# Shaping a helical minibinder against a lipocalin-like protein

The starting design is a 92-residue minibinder that rests its first and third helices against several strands and a short helical turn of its target, a lipocalin-like domain-containing protein from Bacteroidota.

Target sequence: MKNTTFLLLLFVLNSALAQKTKSDFLGSWTLVSVENINSDGTKNLPYDVNPKGILFFDEKGNYAIEIYKNERPKIVSGDKNKCTPEENASIVQGSNAHFGIYEIDEKNKILTFKIKTASFPNWEGTVQKRSYTFINNELKYVVTNTTQGGKAVSAEVVWKKL

Starting design: SAAYNRRLRNILAQIRELHKQLDPNEDDVPDVEDQVAEQYRGITAAEAREILADAVELAEELLAEDEGDDEESRAIKRELREAVRKVKEILA

Structure prediction before any mutation:
């Protein structure tokens, strides 16, 4: 009787640990990589080889994302109201930030972003779904609605838990 | 506010495109910008339905907000309500 009860409890605990749950997502994540995947299967690095970023998931269902290209020019004037067109383009293209509400479908491995505010304005107020894999402390997801307009491009984003 | 109207327009475009994906013969759904249509190239019907269901919920929350009483906002809200009404028939 004791051994049967213990084995059943271990089986239940093992089953719970085999699948990532919402509580496993909670907290802070640091960016590992962003890779664009072109329609011909070739890859490029929109934020270069050493991107910087942070992702938060909280218990109340809020998320926030910041992604930055490591190599971004200083604003020569020291005044953000006096950027050159090239400085503006580089900084805009070298960054992506958004926040809102998240949901996790653990069964189908789908992360949903209900985007409230975004640095790329076309994303504001939209629902976007990310297929994900969560192995060890790395979360990888696929973006099919990229900030690359007019081209059929997807992106793979990898985060590591802090 | 301009941010509120942006959210209204963006969710409306998302709903319209997903509607077209699920009912390609429907000719009363306005076209969306090419960059919106490209985002859903190759999406399955099951994926489109899942996104659309969540988009309808988000659109209804947005429409229930106590904001957007100017003429532009009211016009977008009318279009969004009609779009939501049509797709709820598909999701039912």
């Amino acid at each position: 009787m004791k051994n049967t009860t213990f084995l059943l409890l271990l089986f239940v605990l093992n089953s719970a640990l085999a699948q990532k749950t919402k509580s496993d997502f909670l907290g802070s994540w640091t960016l590992v990589s962003v890779e664009n995947i072109n329609s011909d299967g070739t890859k490029n690095l929109p934020y270069d080889v050493n991107p910087k970023g942070i992702l938060f998931f909280d218990e109340k269902g809020n998320y926030a994302i910041e992604i930055y290209k490591n190599e971004r020019p200083k604003i020569v004037s020291g005044d953000k109201n006096k950027c050159t067109p090239e400085e503006n383009a580089s900084i805009v293209q070298g960054s992506n930030a958004h926040f809102g509400i998240y949901e996790i479908d653990e069964k189908n491995k789908i992360l949903t972003f209900k985007i409230k505010t975004a640095s790329f304005p076309n994303w504001e107020g939209t629902v976007q779904k990310r297929s994900y894999t969560f192995i060890n402390n790395e979360l990888k997801y696929v973006v099919t609605n990229t900030t690359q307009g007019g081209k059929a491009v997807s992106a793979e984003v990898v985060w590591k838990k802090l | 506010s301009a941010a509120y109207n942006r959210r209204l327009r963006n969710i409306l475009a998302q709903i319209r495109e997903l509607h077209k994906q699920l009912d390609p013969n429907e000719d009363d759904v306005p076209d969306v910008e090419d960059q919106v249509a490209e985002q859903y190239r190759g999406i399955t019907a099951a994926e489109a339905r899942e996104i659309l269901a969540d988009a309808v919920e988000l659109a209804e929350e947005l429409l229930a907000e106590d904001e957007g009483d100017d003429e532009e906002s009211r016009a977008i809200k009318r279009e969004l309500r009609e779009a939501v009404r049509k797709v709820k028939e598909i999701l039912a």

On helix 1, R6 forms a salt bridge with target E124, while R7, N10 and Q14 hydrogen-bond to the target's backbone. On helix 3, D54 and E57 pair with target K129 and K114 respectively, and L58 lies against K114 and V127. Throughout, residues numbered above 100 belong to the target and the others to the binder.

All structures and shifts in binding are computed, with no measurement to confirm them. Each design is compared with the template, the best design up to that point.

## Charged contacts around target K129 and E124

The first design carries D54R and ranks worse. The aspartate pairs with K129 but also lies near the like-charged E103. Arginine could suit E103, yet it probably puts bulk and positive charge too close to K129, and the variant cannot be placed reliably.

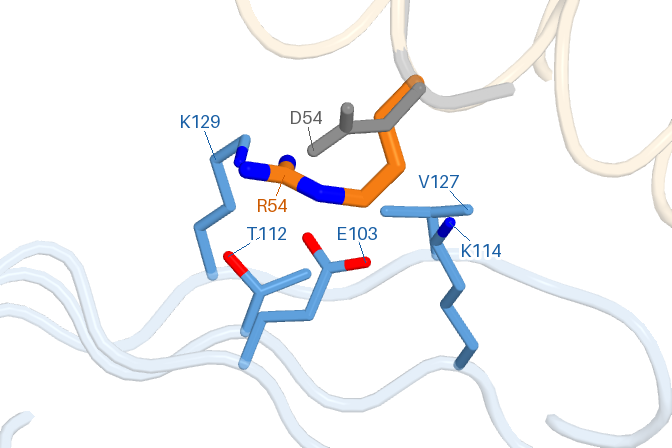
D54R is overlaid on the earlier pose near target E103 and K129, with the old side chain gray, the new one orange and target residues blue. Dashes in these pictures mark polar contacts in a single prediction; the text counts only contacts that most of the models share.

With V36F and D54S together, the modelled interface improves. On helix 2, F36 reaches T126, where valine had no steady contact. S54 trades the salt bridge to K129 for a hydrogen bond and removes the negative charge beside E103, while Q39 gains a hydrogen bond to Q128. Either change could be responsible, and both enter the template.

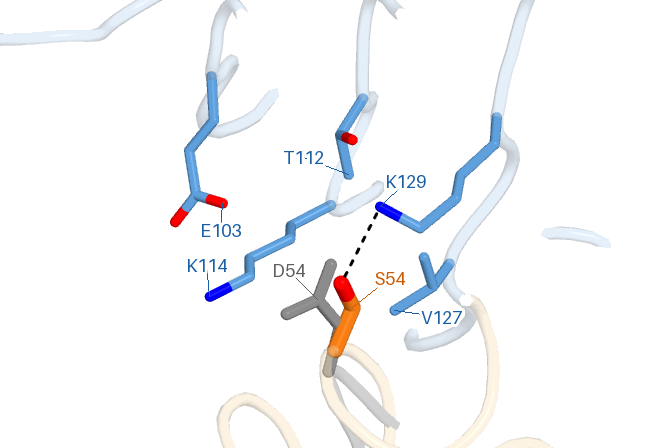
D54S is shown among target E103, V127 and K129.

R6A is predicted to weaken binding sharply. The arginine forms a salt bridge with E124, which a methyl group can neither replace nor probably reach, and no dependable pose emerges.

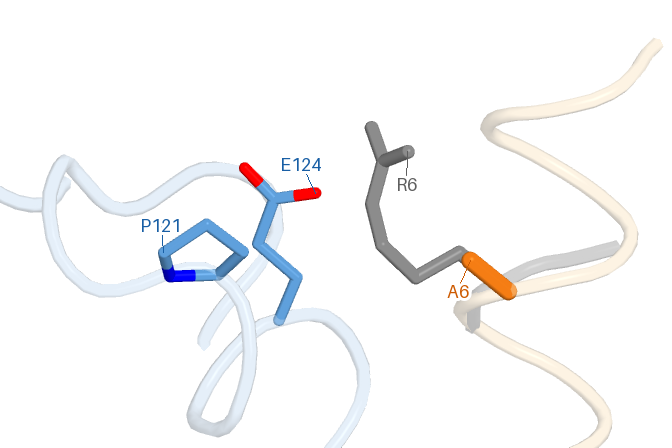
R6A is laid onto the earlier pose beside target P121 and E124.

Combining S54M and E57D sends computed binding far down, leaving the pose uncertain. Methionine lacks the hydroxyl that bonds to K129, and aspartate, one carbon shorter than glutamate, may fall short of K114. Their separate effects are unknown.

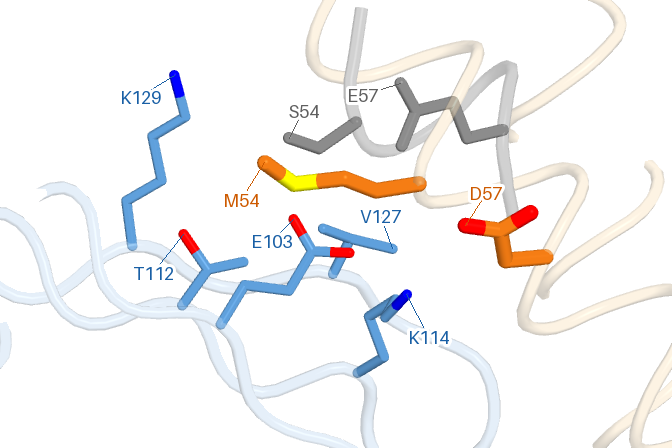
S54M and E57D appear with target E103, K114, V127 and K129.

## Helix 3 across the target strands

L58F outperforms the template in silico by a wide margin and is carried forward. Leucine touches K114, T126 and V127; phenylalanine keeps these and adds I115 and G125. Its flat ring plausibly covers backbone left accessible by the glycine. Elsewhere, I11 meets G125 and Q35 bonds to the N122 backbone, although E50 and S54 lose some packing.

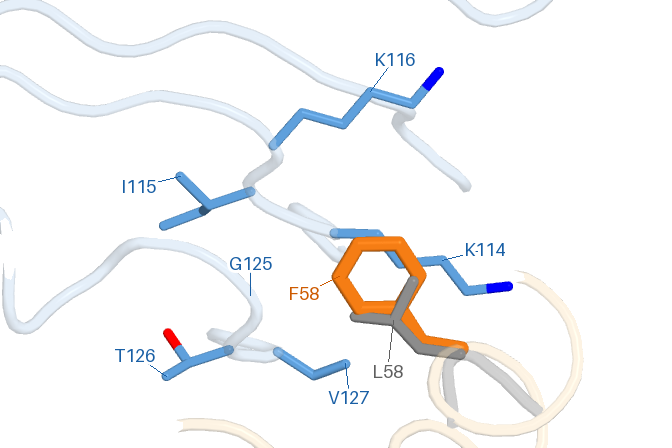
L58F faces target K114, I115 and G125 to V127.

F58R ranks far worse. It replaces the well-packed ring with a flexible cation near K114 and K116, where repulsion is likely, and the binder has no convincing placement.

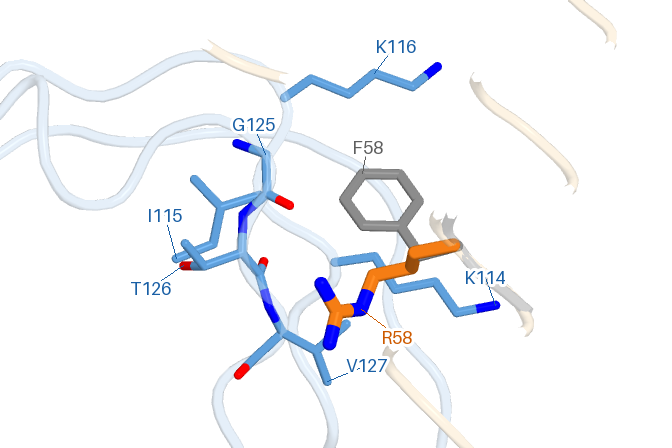
F58R is superimposed on the earlier pose near target K114, K116 and V127.

Under I51M, the modelled interface deteriorates. Both side chains lie against K129, so the local contacts do not explain the result. Hydrogen bonds from N10 to the N122 backbone and from Q39 to Q128 disappear, suggesting a shift in how the binder sits.

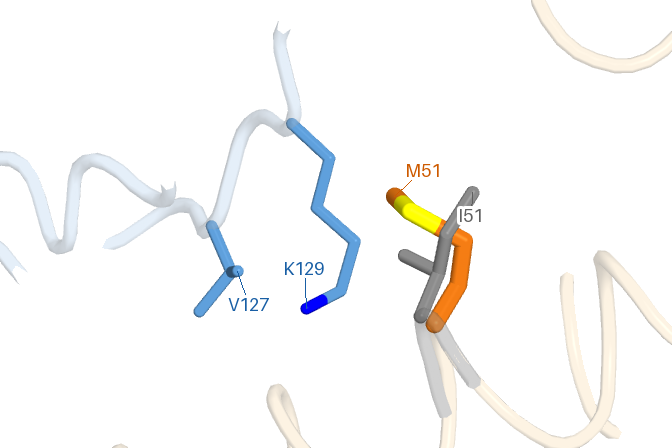
I51M is drawn beside target V127 and K129.

The design with E17D and F58L underperforms badly in silico. E17 has no steady target contact, whereas F58L undoes a large gain and is the likelier cause. However, earlier leucine designs have a defined pose and this one does not, so E17D may contribute.

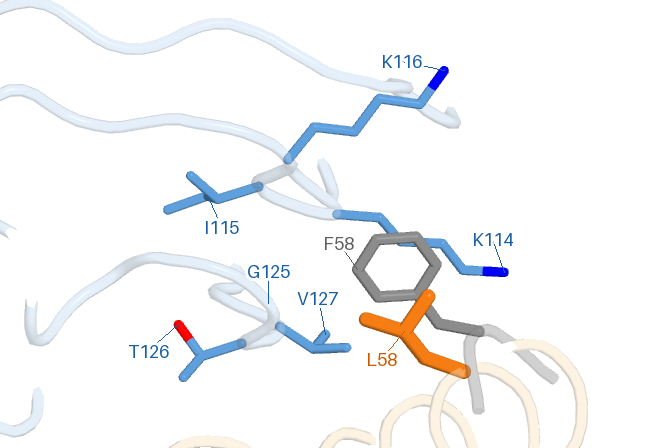
F58L is shown against target K114, I115 and G125 to V127.

## Around the target segment from P121 to V127

R6Y with F58S also ranks far worse. The pair removes both the charge facing E124 and the ring spanning the strands, and no trustworthy pose remains. The result cannot show whether tyrosine alone is tolerated at position 6.

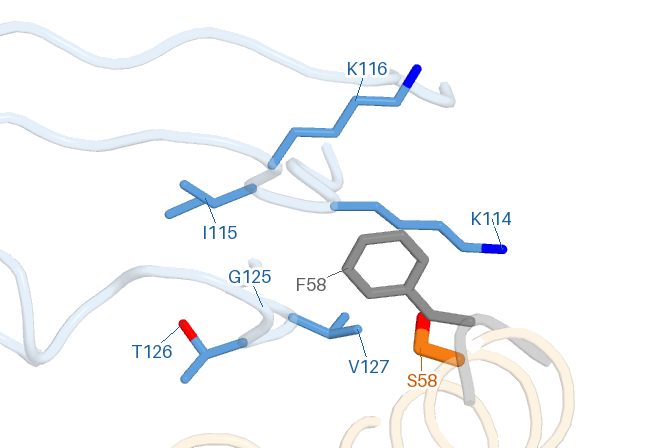
F58S appears with target K114, I115 and G125 to V127.

R6L leaves computed binding about level, and the template keeps arginine. Leucine gives up the salt bridge and the contact with P121 but leans on E124, while E38 gains contact with T146. Set beside R6A, this suggests that enough bulk to reach E124 matters more than charge, though the two changes are made on different templates.

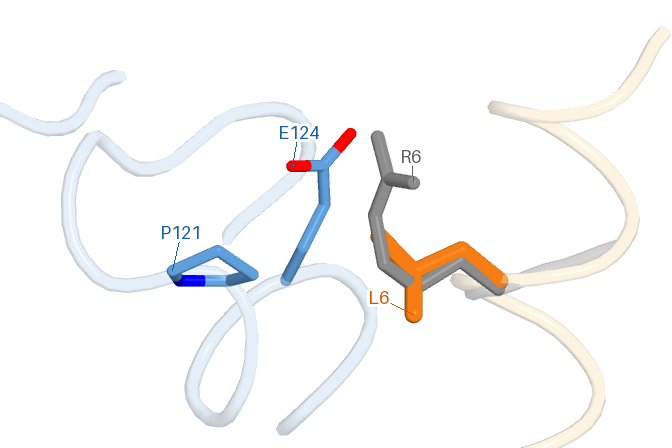
R6L sits beside target P121 and E124.

F58W ranks about the same and is not adopted. Tryptophan retains K114 and V127, exchanges I115 and T126 for I101 and K116, and hydrogen-bonds to the G125 backbone. The site appears to accept either aromatic group, with no net reward for the larger one.

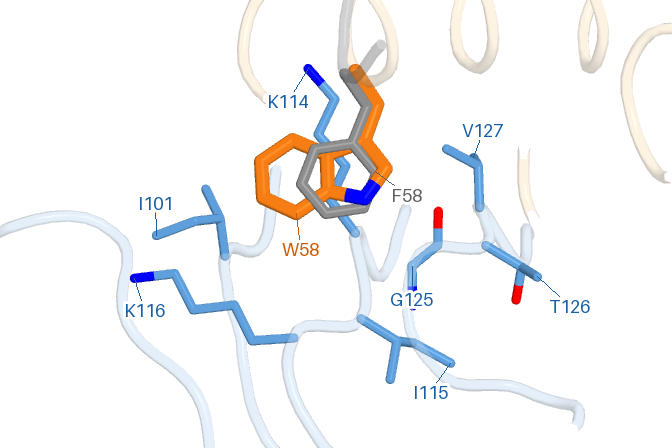
F58W is surrounded by target I101, K114, K116, G125 and V127.

N10S is predicted to weaken binding. The asparagine hydrogen-bonds to the backbone of P121, N122 and E124. Serine touches G125 but keeps only the bond to E124, probably because its short hydroxyl cannot span the turn as an amide does.

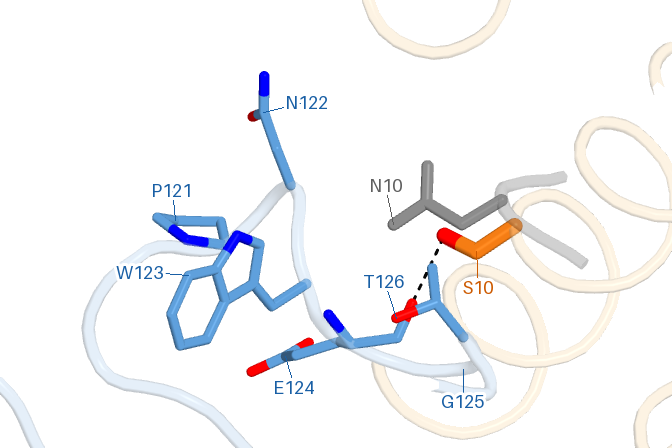
N10S is shown along target P121 to T126.

With R7Y, computed binding drops steeply. Arginine lies along K116, E124 and G125, while the tyrosine variant finds no reliable pose. A rigid ring may fit this strip poorly, and it also removes a positive charge near E124.

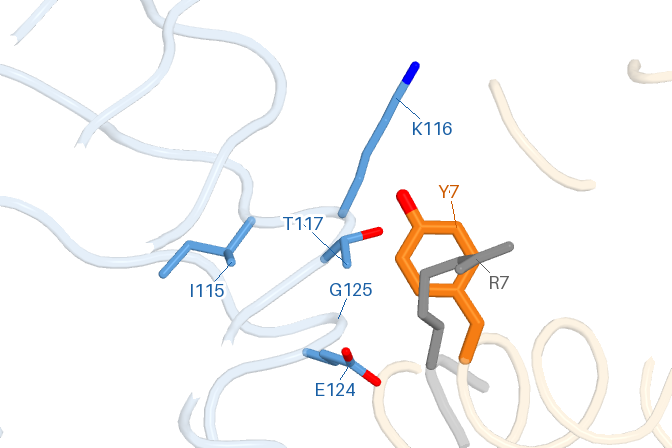
R7Y is drawn near target K116, E124 and G125.

## The margins of the contact patch

E61W makes no appreciable difference to the ranking, so glutamate stays. A salt bridge from helix 3 to K114 gives way to packing against I101 and K116, apparently an even exchange.

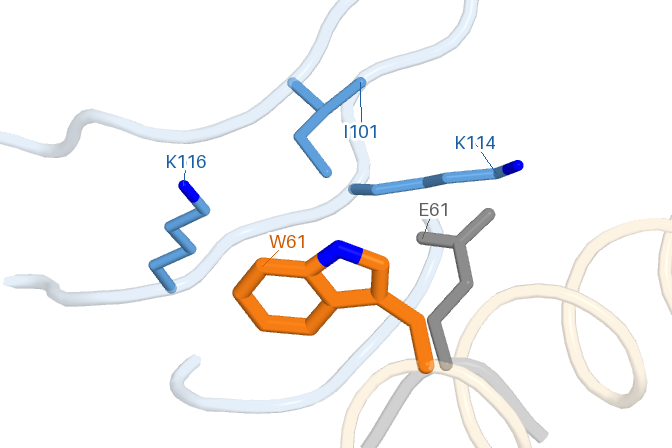
E61W appears beside target I101, K114 and K116.

I11S outperforms the template in silico and replaces it. Isoleucine rests on G125, which serine only grazes. S54 regains contact with V127, but Q14 loses its packing there, and Q35 and Q39 lose hydrogen bonds. The contacts do not account for the gain; a smaller residue may let helix 1 settle more comfortably.

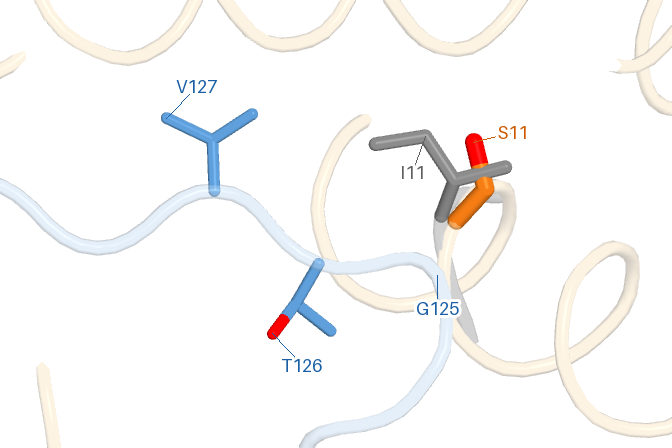
I11S is shown opposite target G125, T126 and V127.

After A53E, predicted binding is essentially unchanged, and alanine is retained. Neither residue makes steady contact with the target from this helix 3 position.

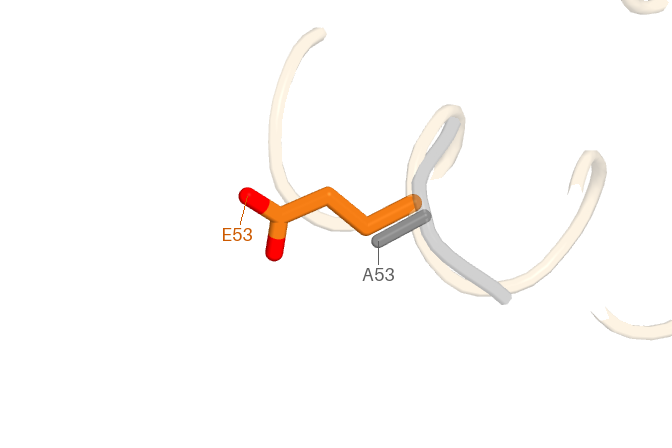
A53E is shown with no target residue close enough to draw.

## Backbone hydrogen bonds at the target's helical turn

N10I makes the modelled interface deteriorate severely. Isoleucine's side chain cannot reproduce the hydrogen bonds to P121, N122 and E124, and the binder can no longer be placed with confidence. A branched hydrocarbon here would probably leave polar backbone groups without partners.

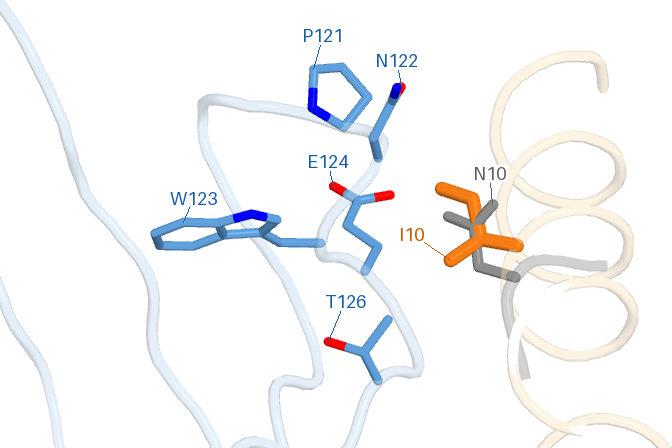
N10I faces target P121, N122 and E124.

N10S, now made on the template containing S11, again ranks worse. Serine holds the E124 backbone but loses the bonds to P121 and N122, along with the packing on N122. The preference for asparagine thus holds with either neighbour at position 11.

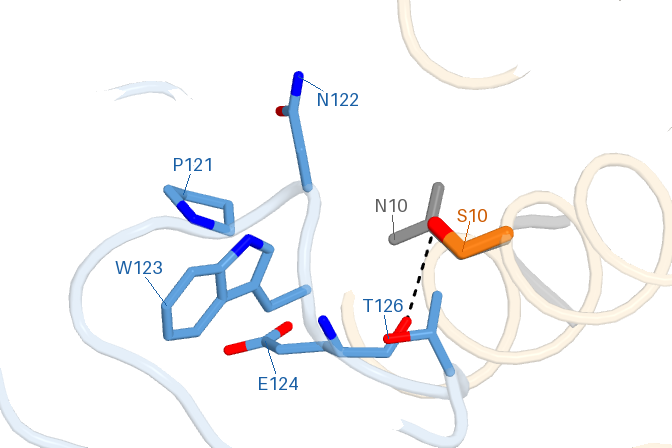
N10S is drawn with target P121, N122 and E124.

## What the target asks of a binder

The best design carries I11S, V36F, D54S and L58F. It ranks far better than the starting design, and its interface is predicted with confidence.

Final design: SAAYNRRLRNSLAQIRELHKQLDPNEDDVPDVEDQFAEQYRGITAAEAREILASAVEFAEELLAEDEGDDEESRAIKRELREAVRKVKEILA

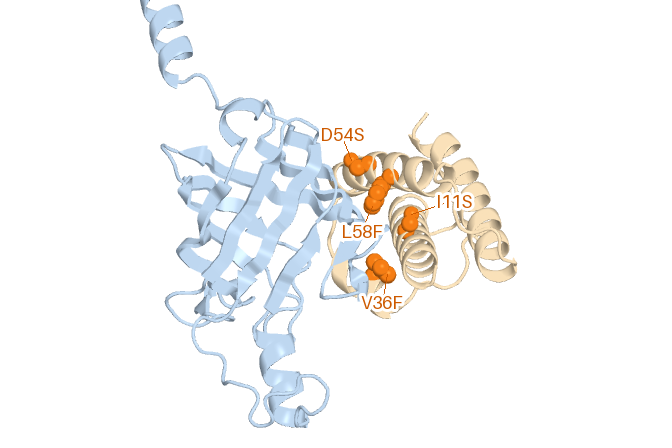
The whole complex is shown with the target pale blue, the binder pale orange and side chains that differ from the start as orange spheres.

The predictions favor an aromatic residue at binder position 58, spread across target K114 to K116 and G125 to V127. Phenylalanine and tryptophan serve about equally, while leucine and arginine fare far worse. On helix 1, they favor asparagine at 10 to bond with the backbone of the target's turn, and arginine over tyrosine at 7. Position 6 appears to need enough length to meet E124, which arginine or leucine provides, whereas position 11 does better with serine than isoleucine.

Around this core, Q14 bonds to the V127 backbone, Q35 to N122, and E57 and E61 pair with K114, although tryptophan can replace E61. F36 against T126 and S54 beside K129 are favored as a pair, and isoleucine is preferred to methionine at 51. The predictions argue against arginine at 54 or 58 next to the target's lysines, alanine at 6, serine or isoleucine at 10, and the combination of M54 with D57.